Substitutions in a nanobody designed against UPF0225 protein Tgr7_1062

Target, UPF0225 protein Tgr7_1062: MNHEPCPCGSGKAYEACCGAYHAGEALPETAEQLMRSRYSAFVRGDADYLLATWHSSTRPASLDLDARVKWLGLKVHAATAGGPGDESGTVSFVARHKIGGRAYRLEETSRFVREAGRWVYVDGDVS

Starting nanobody, numbered sequentially along the chain: QVQLVESGGGPVEAGGSLRLSCAASGRTFNIYNMAWFRQAPGKEREFLSVLFIHTYATSIADSVKGRFTMSRDPAKITVYLQMNGLKPEDTAVYYCAAEERNKSRKPRSPDGYDDWGQGTQVTVSS

Modelled complex:
């Protein structure tokens, strides 16, 4: 069992948080869980997970992650809808990264919907 | 608005390499994606690659995979297209494009992009 903290900042160990989703052992039940799992996939370089959880209409044909990026943390500010019984939802967050010796901040409200019963990422508004 | 300026085009012999640059200026904090397209005479614009500005992730068209790569300068909104193993079929005007708004996106379609550069000519001689 991997006891390292989950990159998503939930306070849980990776294996007990996003790791279960990445391993295909469980599906995120909420848009926030999905969003956190996608952040952790960026941290881990898991492009396949990112593609698999991307809405078919917005999904790129392939995805190459930039190994120079070091993700520094995620803070989720809000979620609107996106619960277990919902068909759509949004998640607002700040993610930080470092590249080329400089730190940067991304603030986004991401949109999520169910596609074939699973939560998937559609797109987002950066603020 | 966002202004895009491509550079680095020109003549090159088959098998050669070129590196195209696209510098963005203006309201660049609104840019979500930047992409490269090309248009050969008598053809429609062809998607080549997209870079997601805030994650640096890229996606590249199957037709140029293995030969072309897209990247970004971490210090600014400048993207590059590294083109290797160039063929006469690669002769075209190469366009940089930017999507400023985060709505339903079509990253492989010209219709998904709000801003376009003037284009830079690449001519590959046999």
């Amino acid at each position: 069992m991997n006891h390292e903290p989950c990159p998503c900042g939930s306070g849980k160990a990776y294996e007990a948080c996003c790791g279960a989703y990445h391993a295909g052992e469980a599906l995120p039940e909420t848009a926030e869980q999905l969003m956190r799992s996608r952040y952790s996939a960026f941290v881990r370089g898991d492009a396949d997970y990112l593609l698999a959880t991307w809405h078919s209409s917005t999904r790129p044909a392939s995805l190459d992650l930039d190994a120079r990026v070091k993700w520094l943390g995620l803070k989720v500010h809000a979620a609107t809808a996106g619960g277990p019984g919902d068909e759509s939802g949004t998640v607002s967050f700040v993610a930080r990264h470092k590249i080329g010796g400089r730190a940067y901040r991304l603030e986004e409200t991401s949109r999520f919907v169910r596609e074939a019963g699973r939560w998937v990422y559609v797109d987002g508004d950066v603020s | 608005q966002v202004q895009l300026v491509e550079s680095g085009g020109g003549p090159v012999e088959a098998g050669g390499s070129l590196r195209l640059s696209c510098a963005a200026s203006g309201r660049t904090f609104n840019i979500y994606n930047m992409a490269w397209f090309r248009q050969a005479p008598g053809k429609e614009r062809e998607f080549l690659s997209v870079l997601f500005i805030h994650t640096y992730a890229t996606s590249i068209a199957d037709s140029v995979k293995g030969r072309f790569t897209m990247s970004r300068d971490p210090a600014k909104i400048t993207v590059y297209l590294q083109m290797n193993g160039l063929k006469p079929e690669d002769t075209a005007v190469y366009y940089c494009a930017a999507e400023e708004r985060n709505k339903s996106r079509k990253p492989r379609s010209p219709d998904g992009y709000d801003d376009w550069g003037q284009g830079t000519q690449v001519t590959v001689s046999s």

All structures described here, and every gain, loss or lack of change in binding, are computational estimates rather than measurements.

Trial 1 made the substitution K103→Y in the nanobody's CDR3, and computed binding stayed about the same. The lysine had only grazed target D123, and the tyrosine made no consistent contact. The positive charge apparently contributed little despite the nearby aspartate, and the starting design was kept.

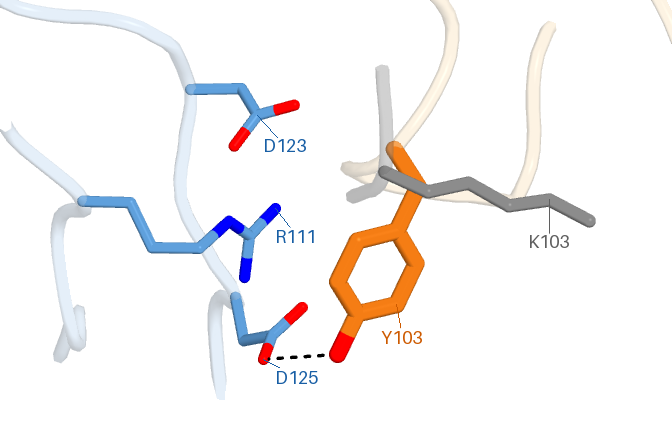
K103→Y near target R111, D123 and D125, with the old side chain in gray, the new one in orange and target residues in blue. Here and below, any dashes link polar atoms that lie close in one sampled model; a bond that most other predictions lack is treated as absent in the text.

In trial 2, N102→Y in CDR3 left the modelled interaction essentially unchanged. The asparagine had rested against target G124 and hydrogen-bonded to its backbone, whereas the tyrosine lay against target D125. Binder R101 gained packing and a backbone hydrogen bond at target V126, and binder R105 met target D123. The loop seemed to trade one set of contacts for another, and the substitution was not retained.

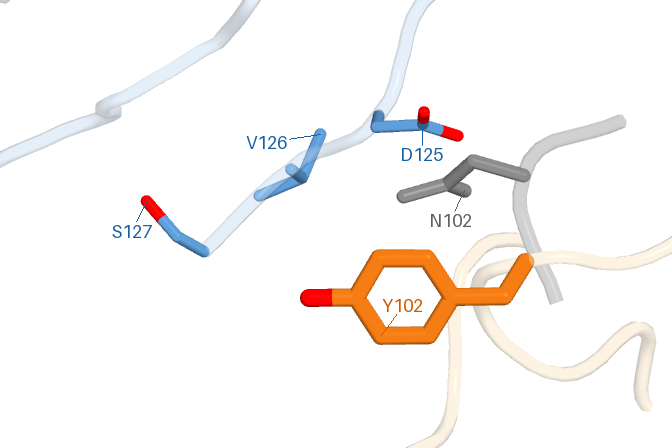
N102→Y near target D125, V126 and S127, with the old binder overlaid on the new pose.

Trial 3 introduced A57→V in CDR2 and came out far behind in the prediction. The alanine had packed against target L63, and the valine reached target F42 as well. However, binder F52 lost its contact with L63, binder T55 lost target W71, and binder Y56 lost its hydrogen bond to target H97. The larger side chain probably pushed its neighbours out of place, even though it matched the hydrophobic surroundings. A57 was kept.

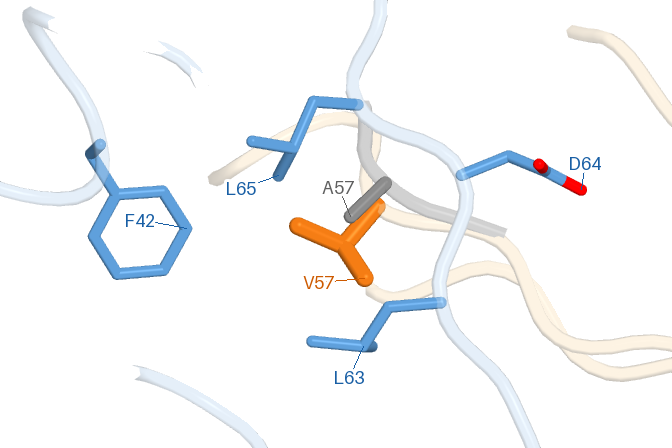
A57→V beside target F42, L63, D64 and L65.

Trial 4 combined N102→Y + R105→I in CDR3, with no appreciable effect on computed binding. The tyrosine again exchanged the contacts with target G124 for packing on target D125. Binder R105 had brushed target S57, T58 and V122, and the isoleucine brushed only the first two, so there was apparently little to lose there. The starting design remained the best design so far.

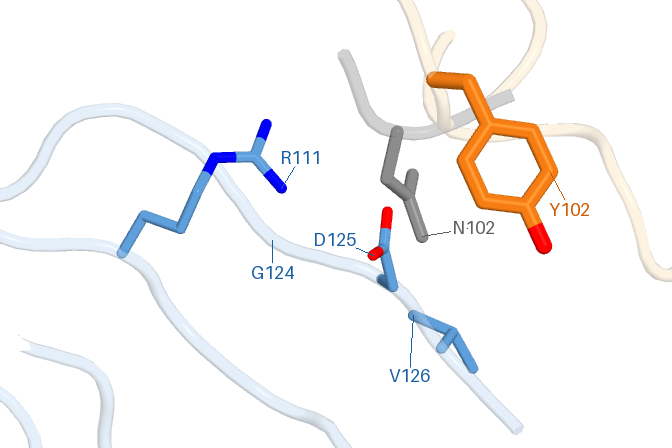
N102→Y with target R111, G124, D125 and V126.

With S59→L in CDR2, trial 5 made the modelled interaction much weaker. The serine had formed hydrogen bonds to both the side chain and the backbone of target S62. A leucine side chain can form neither, which may explain the loss, but the complex could not be modelled reliably enough to assign new contacts. The substitution was dropped.

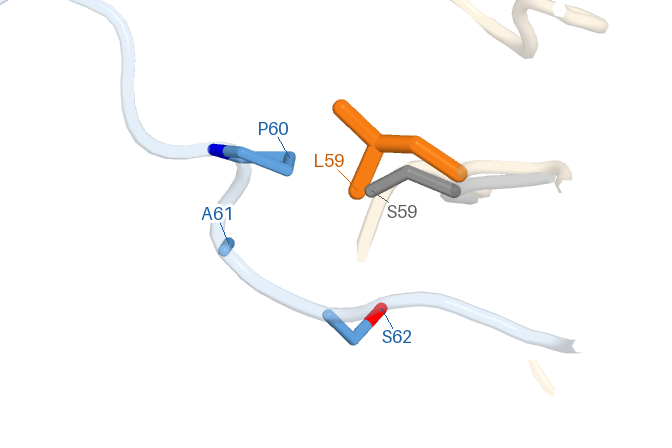
S59→L near target P60, A61 and S62.

Trial 6 tested S59→T, and computed binding went down sharply. Threonine kept the hydrogen bond to the backbone of target S62 and packed against that residue, but the bond to its side chain disappeared. A hydroxyl alone was therefore insufficient; the added methyl group may have prevented the geometry needed for both bonds. S59 stayed.

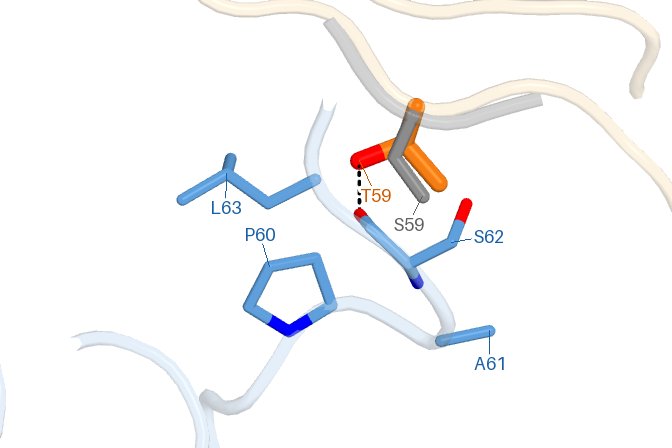
S59→T alongside target P60, A61, S62 and L63.

Trial 7 paired F29→D in CDR1 with N102→S in CDR3 and came out ahead in the prediction. Neither phenylalanine nor aspartate at position 29 made lasting contact with the target. At position 102, the serine gave up the asparagine's contacts with target G124 and packed against target D123. A smaller polar residue may have fitted this strand better, or position 29 may have acted indirectly, but neither substitution was tested alone. Both were carried forward in the best design so far.

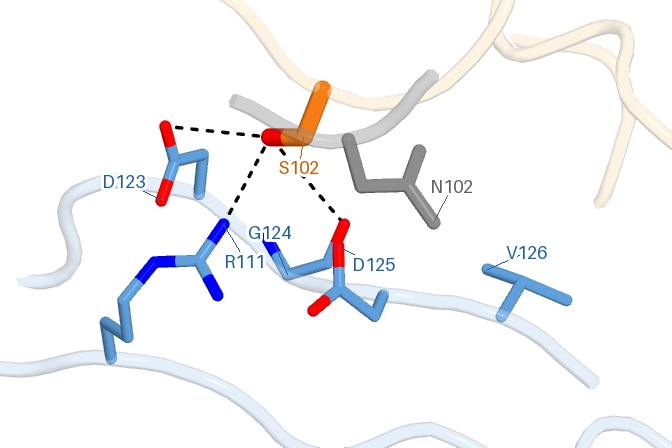
N102→S with target R111, D123, G124, D125 and V126.

In trial 8, P107→L in CDR3 scored level with the best design so far in the prediction. The proline had made no persistent contact, while the leucine packed against target P60. This added hydrophobic contact brought no evident benefit, and the proline was retained.

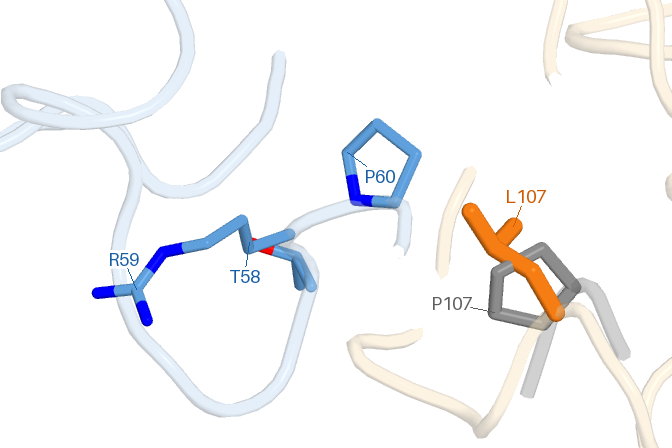
P107→L next to target T58, R59 and P60.

Trial 9 introduced S109→D in CDR3, and the modelled interaction got stronger. Neither residue engaged the target itself, but nearby parts of the loop gained contacts. Binder S104 formed a hydrogen bond to target D123, and binder K106 paired backbone to backbone with target S57 and packed against target T58. The aspartate may have favoured a conformation of this lysine- and arginine-rich loop that met the target better. It joined D29 and S102 in the best design so far.

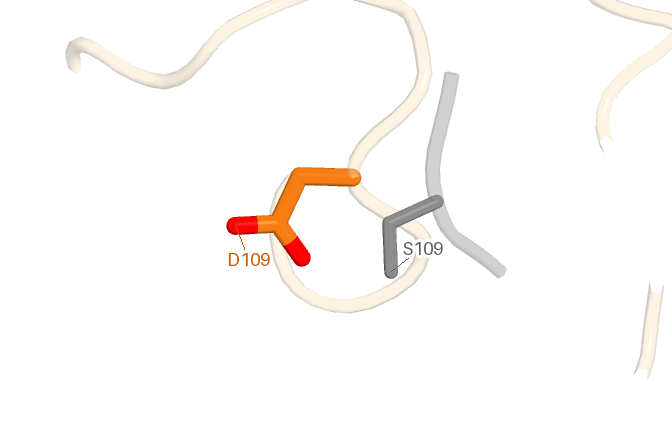
S109→D, with no target residue close enough to be drawn.

For A57→K in trial 10, computed binding fell steeply. The nanobody adopted a different pose, in which the lysine packed against target F42, W54 and Y121 and formed a salt bridge with target E108, replacing the alanine's contact with target L63. These new contacts did not compensate for the rearrangement. Together with the valine result, this suggested that the original pose had room for only a small side chain here. The lysine was discarded.

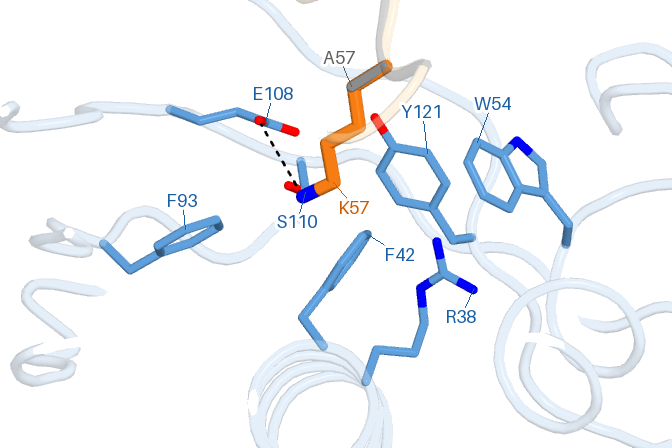
A57→K among target residues including F42, W54, E108 and Y121, with the old binder overlaid on the new pose.

Trial 11, I31→V in CDR1, made no real difference to the modelled interaction. The isoleucine had held no regular contact, and the valine only skimmed target V126, against which binder N30 now also packed. Removing one carbon at this peripheral position seemed to matter little, and I31 was kept.

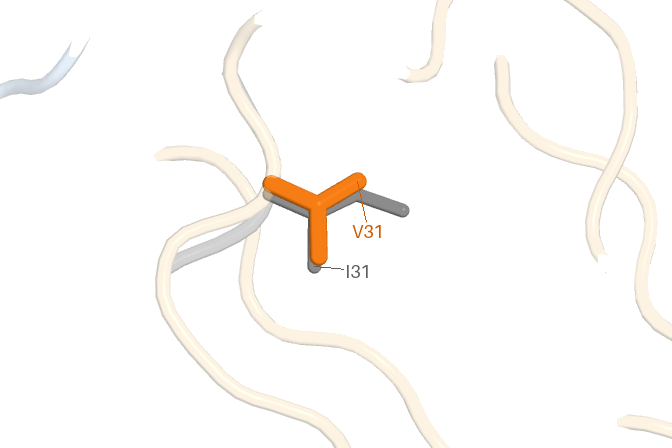
I31→V, with no target residue near enough to be shown.

Trial 12 made R101→K + S102→G in CDR3, and computed binding held roughly steady. The arginine had been largely clear of the target, and the lysine only grazed target D125. The serine, which by now both packed against and hydrogen-bonded to target D123, gave way to a glycine whose backbone bonded to target R111. The backbone of binder K103 picked up a bond to D123. Main-chain bonds may thus have stood in for the lost hydroxyl. Neither substitution was adopted.

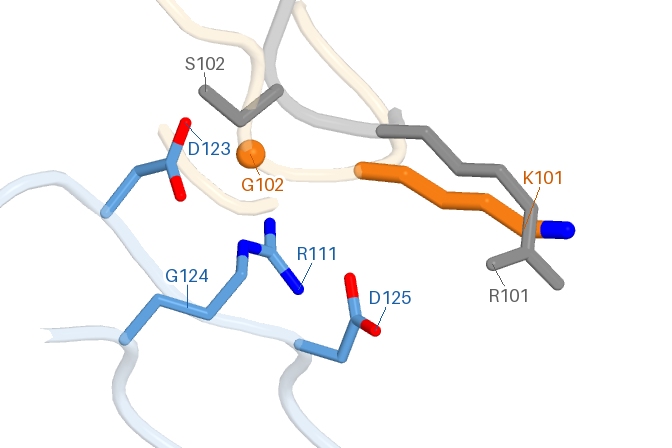
R101→K + S102→G near target R111, D123, G124 and D125.

In trial 13, T58→N in CDR2 came out about even in the prediction. Both residues formed the same backbone-to-backbone hydrogen bond with target D64. Because this bond used no side-chain atoms, it could plausibly survive an exchange between two small polar residues. The threonine remained.

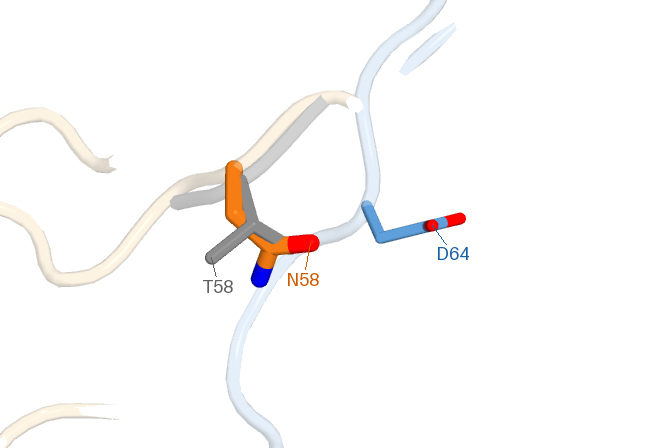
T58→N beside target D64.

Trial 14 made N33→A in CDR1, and computed binding went up. Neither the asparagine nor the alanine had a stable contact with the target, so the contacts did not explain the gain. An effect on the packing or shape of the nanobody's own loops was possible. A33 was added to D29, S102 and D109 in the best design so far.

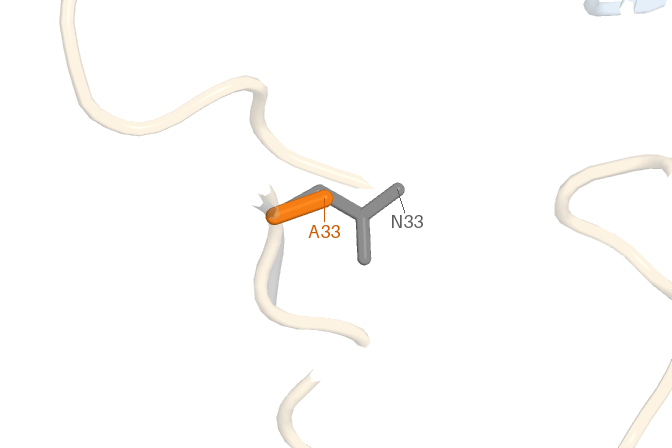
N33→A, with no target residue within drawing distance.

With Y56→T in CDR2, trial 15 fell far behind in the prediction. The tyrosine had packed against target D66, V69, H97 and I99 and hydrogen-bonded to H97, whereas the threonine retained only D66. In CDR3, binder S102 also lost its hydrogen bond to target D123, and binder K106 its packing on target T58. Threonine was probably too short to span the surface that the aromatic ring had covered, and it was not carried forward.

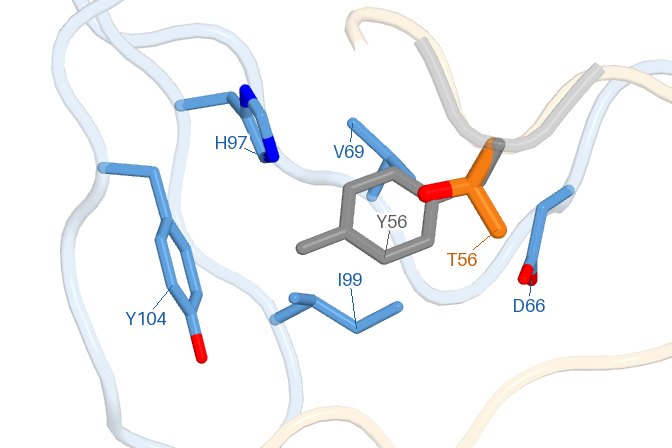
Y56→T facing target D66, V69, H97, I99 and Y104.

Trial 16 combined Y56→P + S59→L, and the modelled interaction became far weaker. The substitutions removed both the ring that had contacted target D66, V69, H97 and I99 and the hydroxyl that had bonded to target S62. No dependable pose emerged. Since S59→L had been strongly unfavourable by itself in the starting design, the proline's share of the loss could not be determined. Both were dropped.

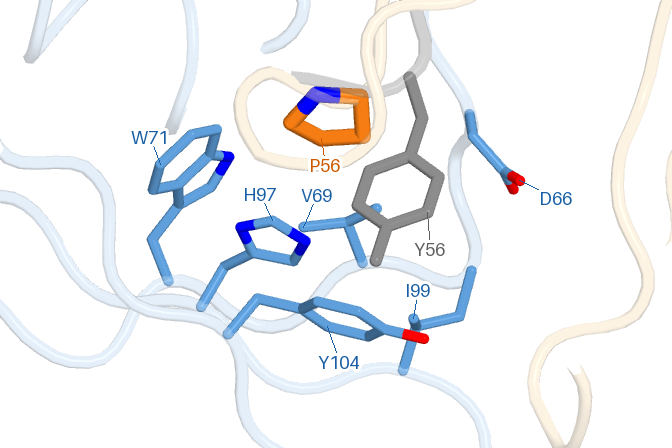
Y56→P near target D66, V69, W71, H97, I99 and Y104.

In trial 17, Y56→W + S59→D left computed binding about where it was. Tryptophan preserved the packing on target V69, H97 and I99 and the hydrogen bond to H97, while exchanging target D66 for target Y104. Aspartate kept both hydrogen bonds to target S62, unlike threonine earlier, and also packed against it. Binder R108 gained contact with target A61, and framework residue P74 lost target I99. The pair seemed to reproduce the essential chemistry of the original residues, although neither was tested alone, and it was not adopted.

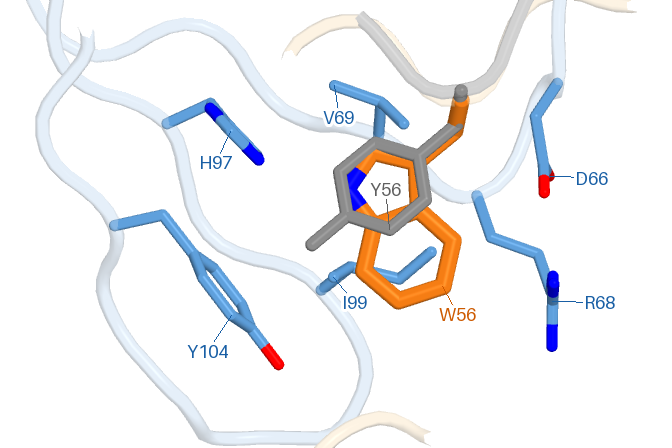
Y56→W with target D66, R68, V69, H97, I99 and Y104.

Trial 18 joined H54→V in CDR2 to S102→Y in CDR3, and computed binding dropped a long way. The pose changed: the histidine had packed against target L106 and V126, but the valine lay against target V69, W71 and H97. The tyrosine lost the serine's contacts with target D123 and only brushed target Y104 and R105. Tyrosine at 102 had been tolerated in the starting design, which pointed tentatively to the loss of H54, but the background differed and the two effects were not separated. Neither substitution was kept.

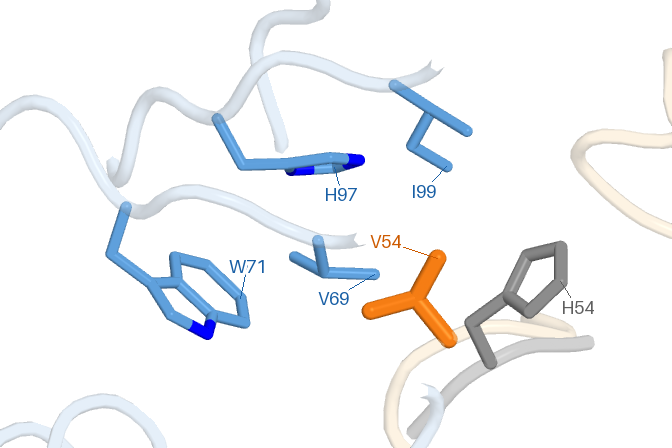
H54→V near target V69, W71, H97 and I99, with the old binder overlaid on the new pose.

The best design overall was that of trial 14, carrying F29→D + N33→A + N102→S + S109→D. It came out far ahead of the starting nanobody in the prediction, and its interface was modelled with confidence.

Final nanobody: QVQLVESGGGPVEAGGSLRLSCAASGRTDNIYAMAWFRQAPGKEREFLSVLFIHTYATSIADSVKGRFTMSRDPAKITVYLQMNGLKPEDTAVYYCAAEERSKSRKPRDPDGYDDWGQGTQVTVSS

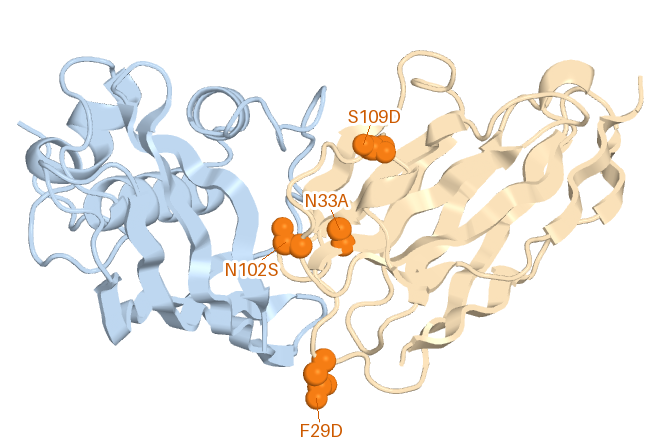
The final complex, with the target in pale blue, the binder in pale orange and side chains that differ from the start as orange spheres.

Overall, the predictions favoured a binder whose CDR2 fitted closely against the target's largely hydrophobic surface. Binder F52 packed against target W54, P60 and L63, binder H54 against target L106 and V126, and binder T55 against target F42 and W71. Position 56 appeared to need a large aromatic side chain that could cover target V69 and I99 and hydrogen-bond to H97. Position 57 did best as a small alanine against target L63, and position 58 bonded to target D64 through its backbone. Position 59 favoured a compact polar residue able to bond to both the side chain and the backbone of target S62. Tryptophan at 56 and aspartate at 59 were acceptable as a pair.

Around this core, binder Y32 hydrogen-bonded to target Y121, and binder P74 contacted target I99 and Y104. In CDR3, the serines at 102 and 104 bonded to target D123, while K106 and P107 met target S57, T58 and P60, although this loop tolerated considerable variation. Every step that raised computed binding included a substitution without a steady target contact, with aspartate at 29 and 109 and alanine at 33, so such positions merit attention too. The predictions argued against enlarging residue 57, shrinking residue 56, placing leucine or threonine at 59, or combining valine at 54 with tyrosine at 102.